# Interface edits in a nanobody against cod hemoglobin alpha-2

The target is hemoglobin subunit alpha-2 of Atlantic cod (Gadus morhua), part of the blood's oxygen carrier. The site is a mostly helical surface of mixed hydrophobic, polar and charged residues.

Target sequence: SLSSKQKATVKDFFSKMSTRSDDIGAEALSRLVAVYPQTKSYFSHWKDASPGSAPVRKHGITTMGGVYDAVGKIDDLKGGLLSLSELHAFMLRVDPVNFKLLAHCMLVCMSMIFPEEFTPQVHVAVDKFLAQLALALAEKYR

Starting nanobody (VHH): EVQLVESGGGLVQPGRSLTLSCAASGFTVIFYHMGWYRQAPGKQRELVAAIFLGRINYADSVKGRFTISRDNAKNSIYLQMNSLRPEDTALYYCALRTEYPRDLDSPVFAYWGQGTQVTVSS

Folding the sequences together gives this model.
């Protein structure tokens, strides 16, 4: 679980990256289908999986919106995610295993876009947060 | 412990401007959908403007005249209202969504402030 200091670290970093959250979402999704080609079946309607394509950017915006909502509820992810099924249906279109893969891609993109801010301490805290989010999604997934 | 406190309302002449403020406590504004609603006498509440991250949505009736903004340091949102008209007369509410919406452009809000009255008359 996250310490109080780690929760503050997550909130601070997500606030700093908010101006680029659309870019991170699009880049992470594009990377997901390139690095984990088994995930392509969930996005078969995407003819162009580049981060500049409209469907990738739109899905990335939705995904990052859900992640930001989850950061706001970091003290009680299970209880605070009242719309968890809507989050899964709109944001991920995938089972919880694919969210873990997306989280890996998000961490890479965060380090590439915010290299000075994404310190090892931020990395550990954000990684833990995304793992807890993945777990909360897995408990609610049908 | 969630609180939303609106201020800045008043009586103004048509064509003038007002800035509404909403101070939030109990949560951090950057992580939630927030917005402004208004309710004129005898009418239902209607969405005026909403903000989440870098996305902003306005009712058609206020586009080009009203601007919603967020100040993360003050944990507040604002509504700049220019070129005010008598039909803008209403009780204005700051609003917070606690559930993630299916449609990012049409949020359903769960928490409301007490409201601040805006009256536009000559």
């Amino acid at each position: 679980s996250l310490s109080s200091k780690q929760k503050a670290t997550v909130k601070d970093f997500f606030s700093k990256m908010s101006t680029r959250s659309d870019d991170i979402g699009a880049e992470a999704l594009s990377r997901l289908v390139a690095v984990y080609p088994q995930t392509k079946s969930y996005f078969s309607h995407w003819k162009d999986a580049s981060p500049g394509s409209a469907p990738v950017r739109k899905h990335g915006i939705t995904t990052m919106g859900g992640v930001y909502d989850a950061v706001g509820k970091i003290d009680d992810l299970k209880g605070g995610l009242l719309s968890l099924s809507e989050l899964h249906a709109f944001m991920l279109r995938v089972d919880p295993v694919n969210f873990k893969l997306l989280a890996h891609c998000m961490l890479v993109c965060m380090s590439m876009i915010f290299p000075e801010e994404f310190t090892p301490q931020v990395h550990v805290a954000v990684d833990k947060f995304l793992a807890q989010l993945a777990l909360a999604l897995a408990e609610k997934y049908r | 412990e969630v609180q939303l406190v609106e201020s800045g309302g008043g009586l103004v002449q048509p064509g003038r401007s007002l800035t509404l403020s909403c101070a939030a406590s109990g949560f951090t504004v950057i992580f939630y959908h927030m917005g402004w609603y208004r309710q004129a006498p005898g009418k239902q509440r209607e969405l005026v403007a909403a903000i989440f991250l870098g996305r902003i949505n306005y009712a058609d009736s206020v586009k080009g005249r009203f601007t919603i903004s967020r100040d993360n340091a003050k944990n507040s949102i604002y509504l700049q209202m220019n070129s005010l008209r008598p039909e803008d007369t209403a009780l204005y509410y700051c609003a917070l969504r606690t559930e993630y919406p299916r449609d990012l452009d049409s949020p359903v809000f769960a928490y409301w402030g007490q409201g601040t009255q805006v009256t536009v008359s000559s």

All structures and outcomes here are computed, and none is measured. Residues are numbered sequentially along each chain, not by an antibody scheme. Each candidate edits the incumbent, the best binder so far.

Initially, binder Phe31 in CDR1 nestles among target Lys11, Phe14, Tyr68, Val71 and Gly72, while binder Tyr32 hydrogen-bonds to the backbone of that glycine. CDR2 lies against target Ile61, Gly65 and Tyr68, and CDR3 reaches target Lys73.

## L53V + Y100W + R102N

L53V + Y100W + R102N leaves predicted binding about unchanged. In CDR2, Val53 keeps leucine's contact with target Tyr68. In CDR3, Tyr100 only grazes the surface, whereas Trp100 meets target Leu82 and Ser83 and hydrogen-bonds to the Leu82 backbone; Asn102 hardly engages. The binder shifts without net benefit, and the starting design stays.

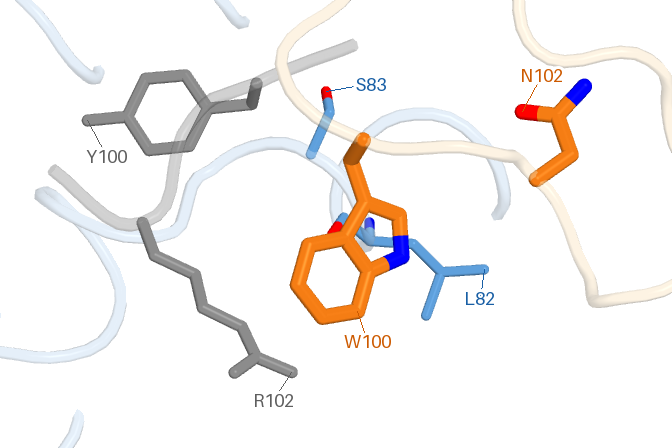
Y100W and R102N near target Leu82 and Ser83, with the old binder overlaid on the new pose (old side chains gray, new orange, target residues blue). These views use one predicted model apiece and draw its polar contacts as dashes; the description keeps to bonds found in a majority of the models.

## F52T + L53M + Y100N

F52T + L53M + Y100N gives a large predicted loss. The incumbent's Phe52 and Leu53 rest on target Gly65 and Tyr68, respectively, but the candidate cannot be placed reliably. Exchanging two aromatic rings for small polar groups may remove too much packing surface.

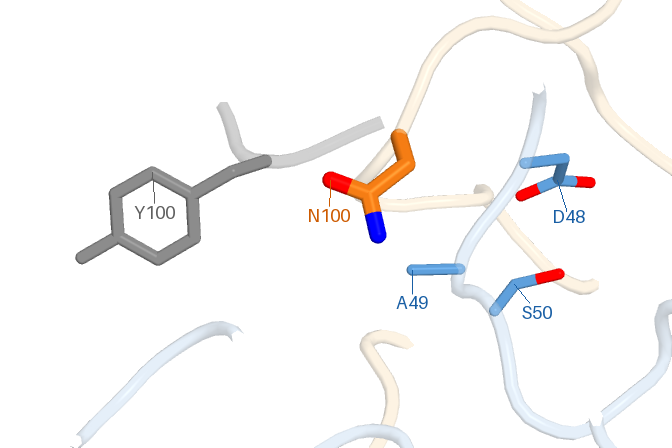
Y100N with target Asp48, Ala49 and Ser50, the old binder overlaid on the new pose.

## F52R + R55T

F52R + R55T is predicted to be harmless, though not enough to replace the incumbent. In a shifted pose, Arg52 keeps the contact with target Gly65, hydrogen-bonds to its backbone and forms a salt bridge with target Asp69. These gains may be offset by the like charge of nearby target Arg93 and by position 55 leaving target Ile61.

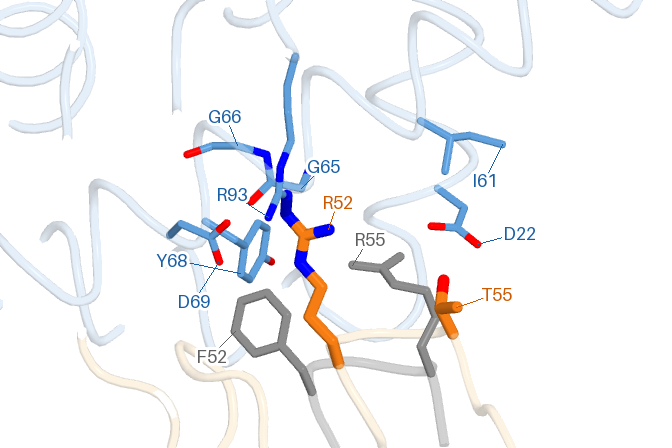
F52R and R55T with target Ile61, Gly65, Asp69 and Arg93.

## L53V + R55T

With L53V + R55T, predicted binding is essentially unchanged, and the incumbent stays. Val53 still meets target Tyr68, while Thr55 only brushes target Ile61. The pose adjusts, bringing binder Phe52 against target Tyr68 and Asp69, which may compensate for the shorter side chains.

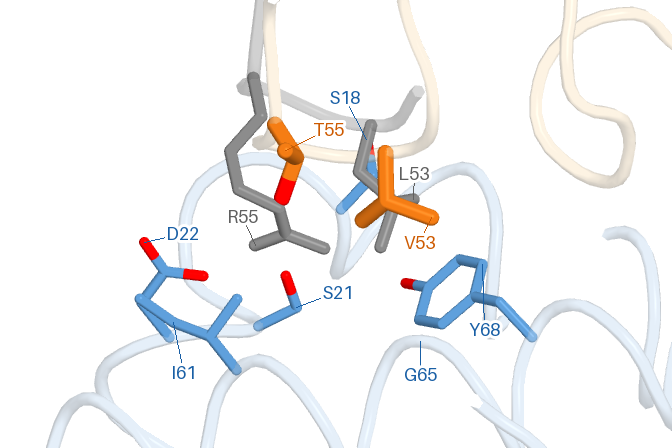
L53V and R55T with target Ile61 and Tyr68.

## F31V + E99H

F31V + E99H is predicted to be very harmful, and no dependable pose emerges. Glu99 in CDR3 only skims target Lys73 and Ser83, so the likelier cause is at position 31, where valine probably cannot fill the ring's space beside target Phe14, Tyr68 and Val71.

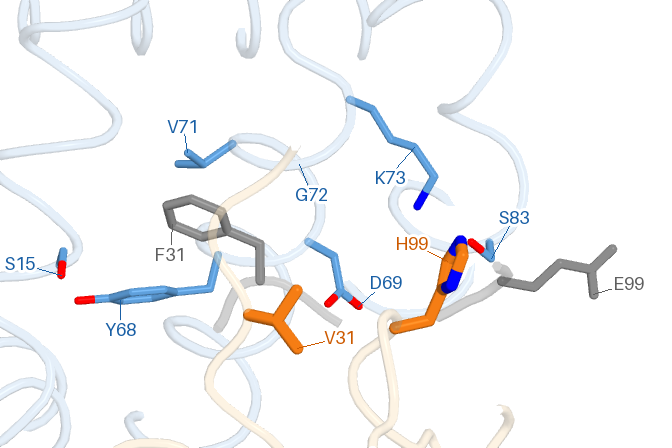
F31V and E99H with target Tyr68, Val71, Lys73 and Ser83.

## F31S + Y100P

F31S + Y100P sharply reduces predicted binding and leaves the placement uncertain. Small, polar serine is a poor substitute for Phe31's hydrophobic packing, again suggesting that the ring is an anchor. Proline may also distort CDR3.

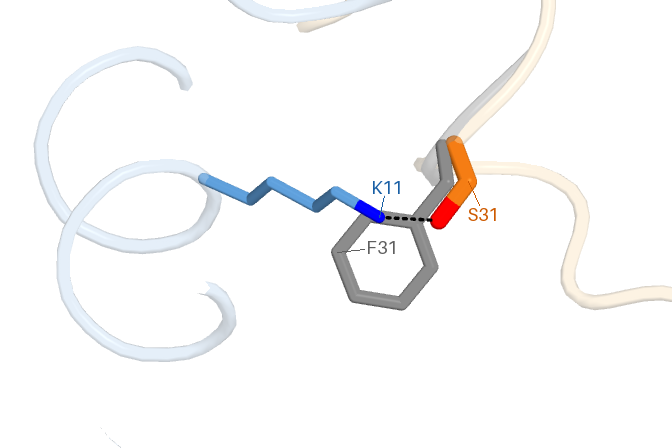
F31S with target Lys11, the old binder overlaid on the new pose.

## F52R + G54Q + Y100W

F52R + G54Q + Y100W is a predicted gain and becomes the incumbent. Where Gly54 in CDR2 has no lasting contact, Gln54 hydrogen-bonds to target Ser21 and the backbones of Ser18 and Thr19, and lies against Thr19 and Asp22. Its amide, both donor and acceptor, suits this polar stretch.

Arg52 trades phenylalanine's packing for a hydrogen bond to the target Gly65 backbone and salt bridges with target Asp69 and Glu86. Trp100 settles against target Ser85 and Glu86. F52R and Y100W each appear in earlier neutral candidates, which points to Gln54 or the combination.

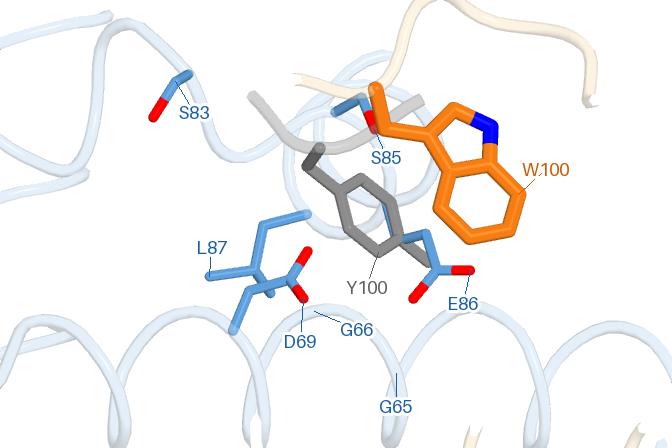
Y100W with target Ser83, Ser85 and Glu86.

## Q54E + T98Q

Q54E + T98Q reduces predicted binding. Glu54 bonds to the backbone of target Arg20 but gives up glutamine's hydrogen bonds and brings negative charge near target Asp22. That plausibly outweighs the new bond from the Gln98 backbone, in CDR3, to target Lys73.

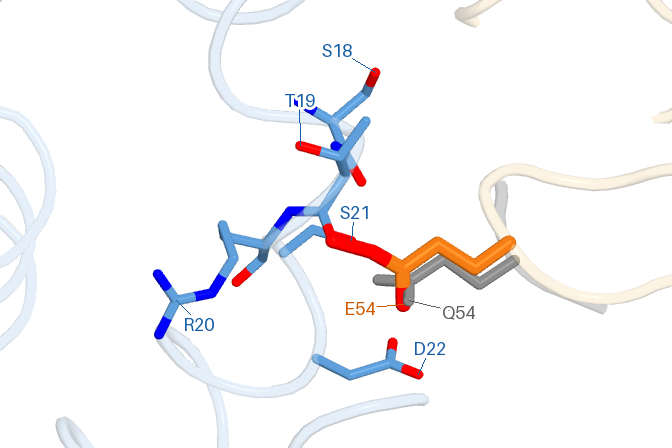
Q54E with target Ser18 through Asp22.

## R55F + P101L

For R55F + P101L, the predicted loss is large, with no trustworthy pose. The incumbent's Arg55 pairs with target Asp22 and touches target Ile61, while Pro101 makes no stable contact. A bulky ring may fit poorly at 55, or removing proline may reshape CDR3.

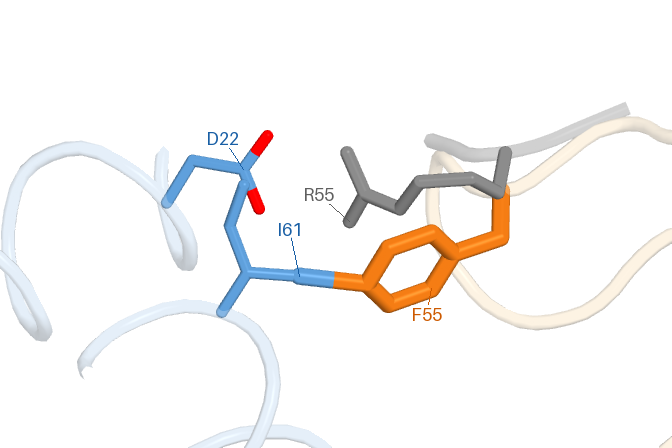
R55F with target Asp22 and Ile61.

## I30A + Q54R

I30A + Q54R is predicted to be strongly harmful, and the binder's position is unresolved. Alanine shortens a CDR1 side chain that rests on target Ser15 and Ser18. Arginine could complement target Asp22 in charge, but may be too long to reproduce Gln54's hydrogen bonds.

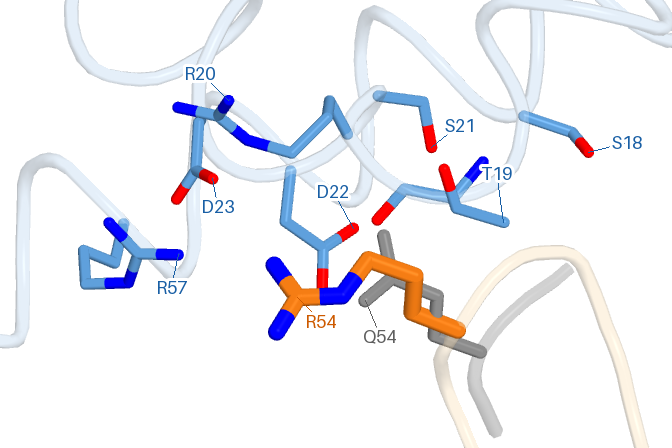
Q54R with target Ser18 through Asp23.

## L53M + W100T + P101N

L53M + W100T + P101N greatly reduces predicted binding, and no clear pose results. The edits alter the contact with target Tyr68, remove the ring against target Ser85 and Glu86, and probably loosen CDR3. Their contributions cannot be separated.

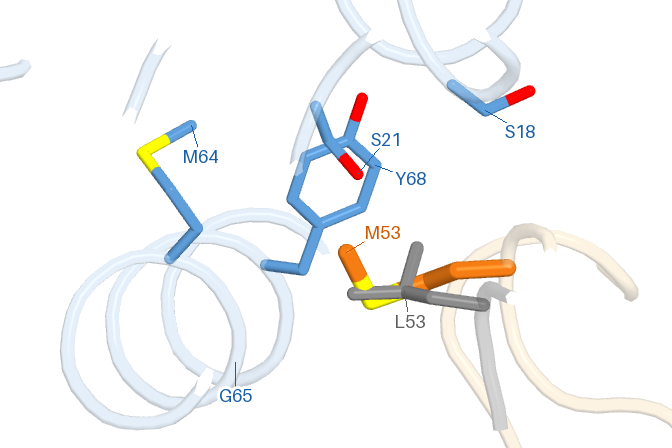
L53M with target Ser18, Met64 and Tyr68.

## I30V + R55T

I30V + R55T is predicted to be helpful, and both edits are carried forward. Val30 keeps isoleucine's contact with target Ser15 but not Ser18, and Thr55 gives up the salt bridge with target Asp22. Binder Gln54 meanwhile adds hydrogen bonds to the backbones of target Ser21 and Asp22. Smaller side chains may let it seat more closely, although binder Tyr32 loses its bond to target Gly72.

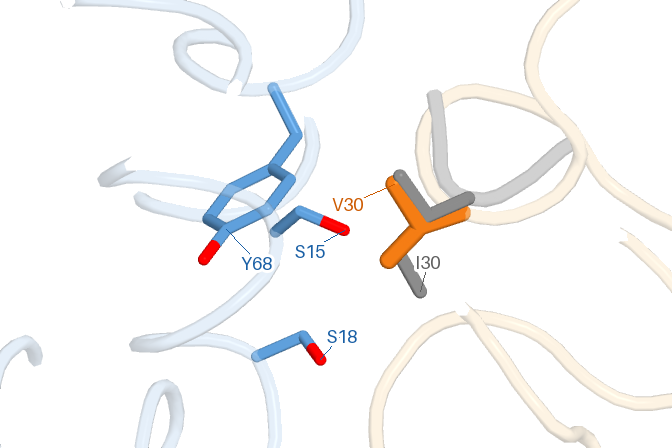
I30V with target Ser15, Ser18 and Tyr68.

## E99S + R102H

After E99S + R102H, predicted binding is much the same, so the incumbent stands. Neither original CDR3 residue holds the target steadily; Ser99 remains free and His102 just reaches target Ile61. Regaining binder Tyr32's hydrogen bond brings no evident advantage.

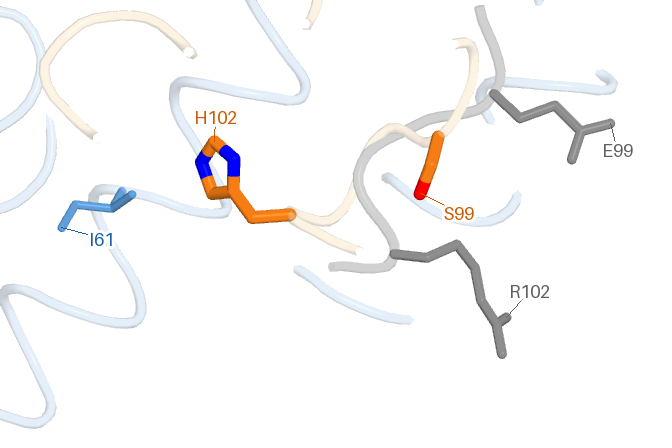
E99S and R102H with target Ile61, the old binder overlaid on the new pose.

## P101S + R102F

P101S + R102F is predicted to be harmless but is not adopted. Ser101 grazes target Glu86. Unlike arginine, Phe102 lies against target Gly65, Gly66, Glu86 and Phe90, and its backbone bonds to Glu86. The contacts do not explain why no gain follows.

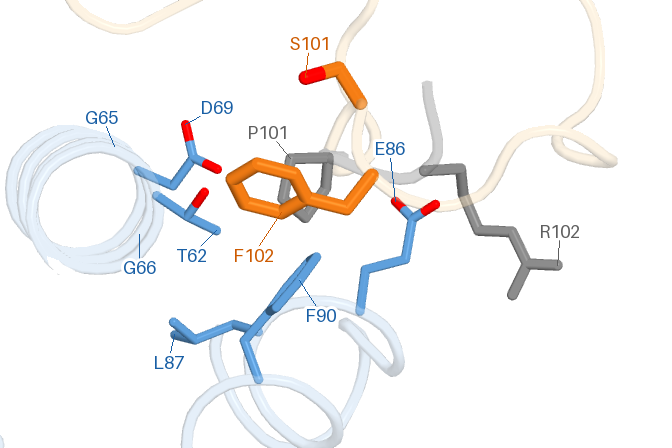
P101S and R102F with target Gly65, Gly66, Glu86 and Phe90.

## R52S + W100T

R52S + W100T brings a large predicted loss, without a reliable pose. In this incumbent, Arg52 bonds to the target Gly65 backbone, and Trp100 lightly touches target Asp69 and Glu86. Both replacements are probably too short to reach these partners.

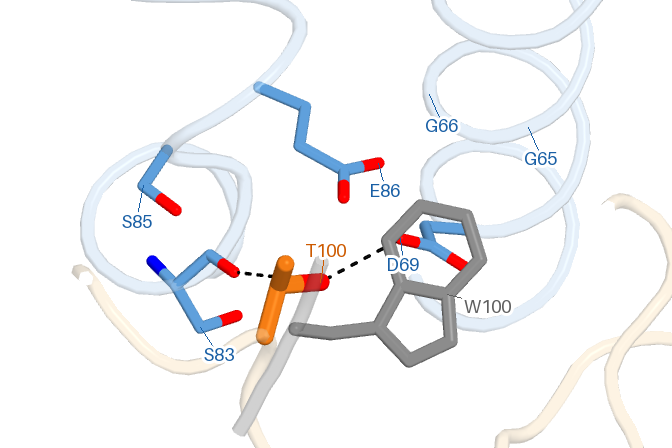
W100T with target Asp69, Ser85 and Glu86.

## L53V + P101S

L53V + P101S slightly improves predicted binding and becomes the incumbent. Val53 keeps the contact with target Tyr68 and adds target Ser18, while Ser101, like proline, stays off the surface. Binder Gln54 also gains target Ser18, and binder Tyr32 recovers its hydrogen bond. Both edits occur in earlier neutral candidates, so the benefit may depend on context.

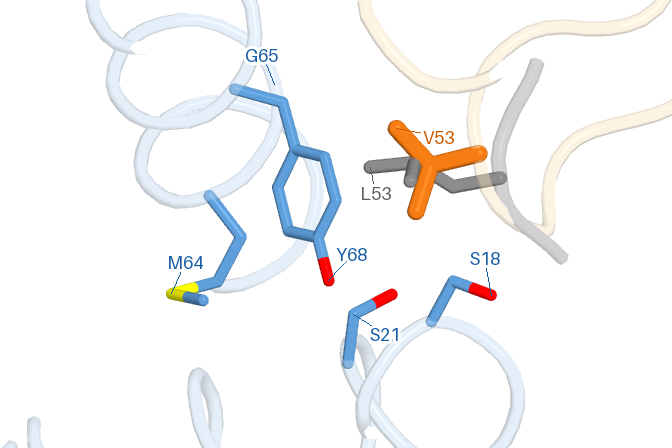
L53V with target Ser18 and Tyr68.

## Q54Y + W100R

Q54Y + W100R is predicted to be severely harmful, leaving no well-defined pose. Tyrosine is unlikely to reproduce Gln54's bonds to target Thr19, Ser21 and Asp22. Arginine, despite its complementary charge, lacks the broad ring that Trp100 sets against target Leu84 and Glu86.

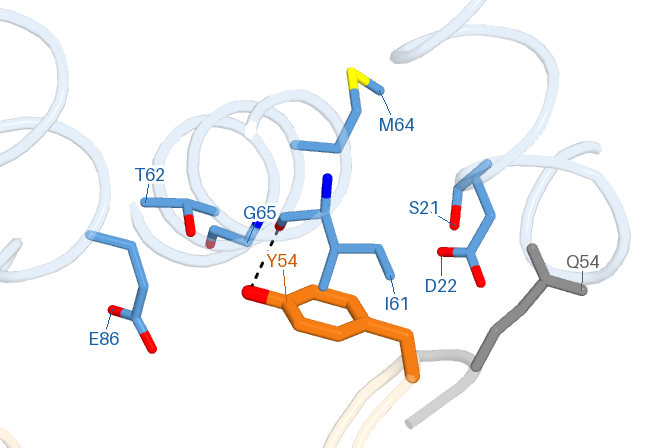
Q54Y with target Ser21, Asp22 and Ile61.

## I30V + F52R + L53V + G54Q + R55T + Y100W + P101S

The best design carries these edits, with a confidently modelled interface and a large predicted gain over the start.

Final sequence: EVQLVESGGGLVQPGRSLTLSCAASGFTVVFYHMGWYRQAPGKQRELVAAIRVQTINYADSVKGRFTISRDNAKNSIYLQMNSLRPEDTALYYCALRTEWSRDLDSPVFAYWGQGTQVTVSS

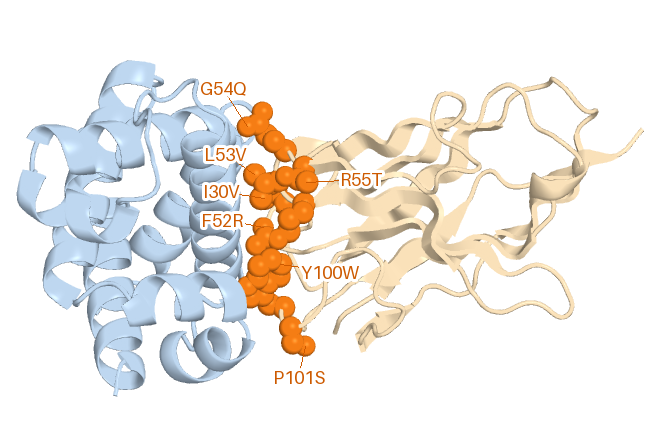
The final complex, with the target pale blue, the binder pale orange and side chains differing from the start as orange spheres.

## What the target wants from a binder

The predictions favor an aromatic anchor, Phe31, against target Phe14, Tyr68 and Val71, with binder Tyr32 bonding to the target Gly72 backbone. Compact hydrophobic residues at binder positions 30 and 53 also meet target Tyr68.

In CDR2, they favor a long cation at 52 for target Asp69 and the Gly65 backbone, and a neutral amide at 54 for target Ser18 through Asp22. Threonine suffices at 55. Binder framework Asn72 adds hydrogen bonds to target Ser15 and Ser18, and a large ring at binder position 100 covers target Leu84 and Glu86. Binder position 102 tolerates varied side chains.

Because every candidate combines edits, these preferences are inferences. The predictions disfavor candidates with small residues at 31 or 52, charged or aromatic residues at 54, or non-aromatic residues at 100, and they do not consistently reward extra contacts.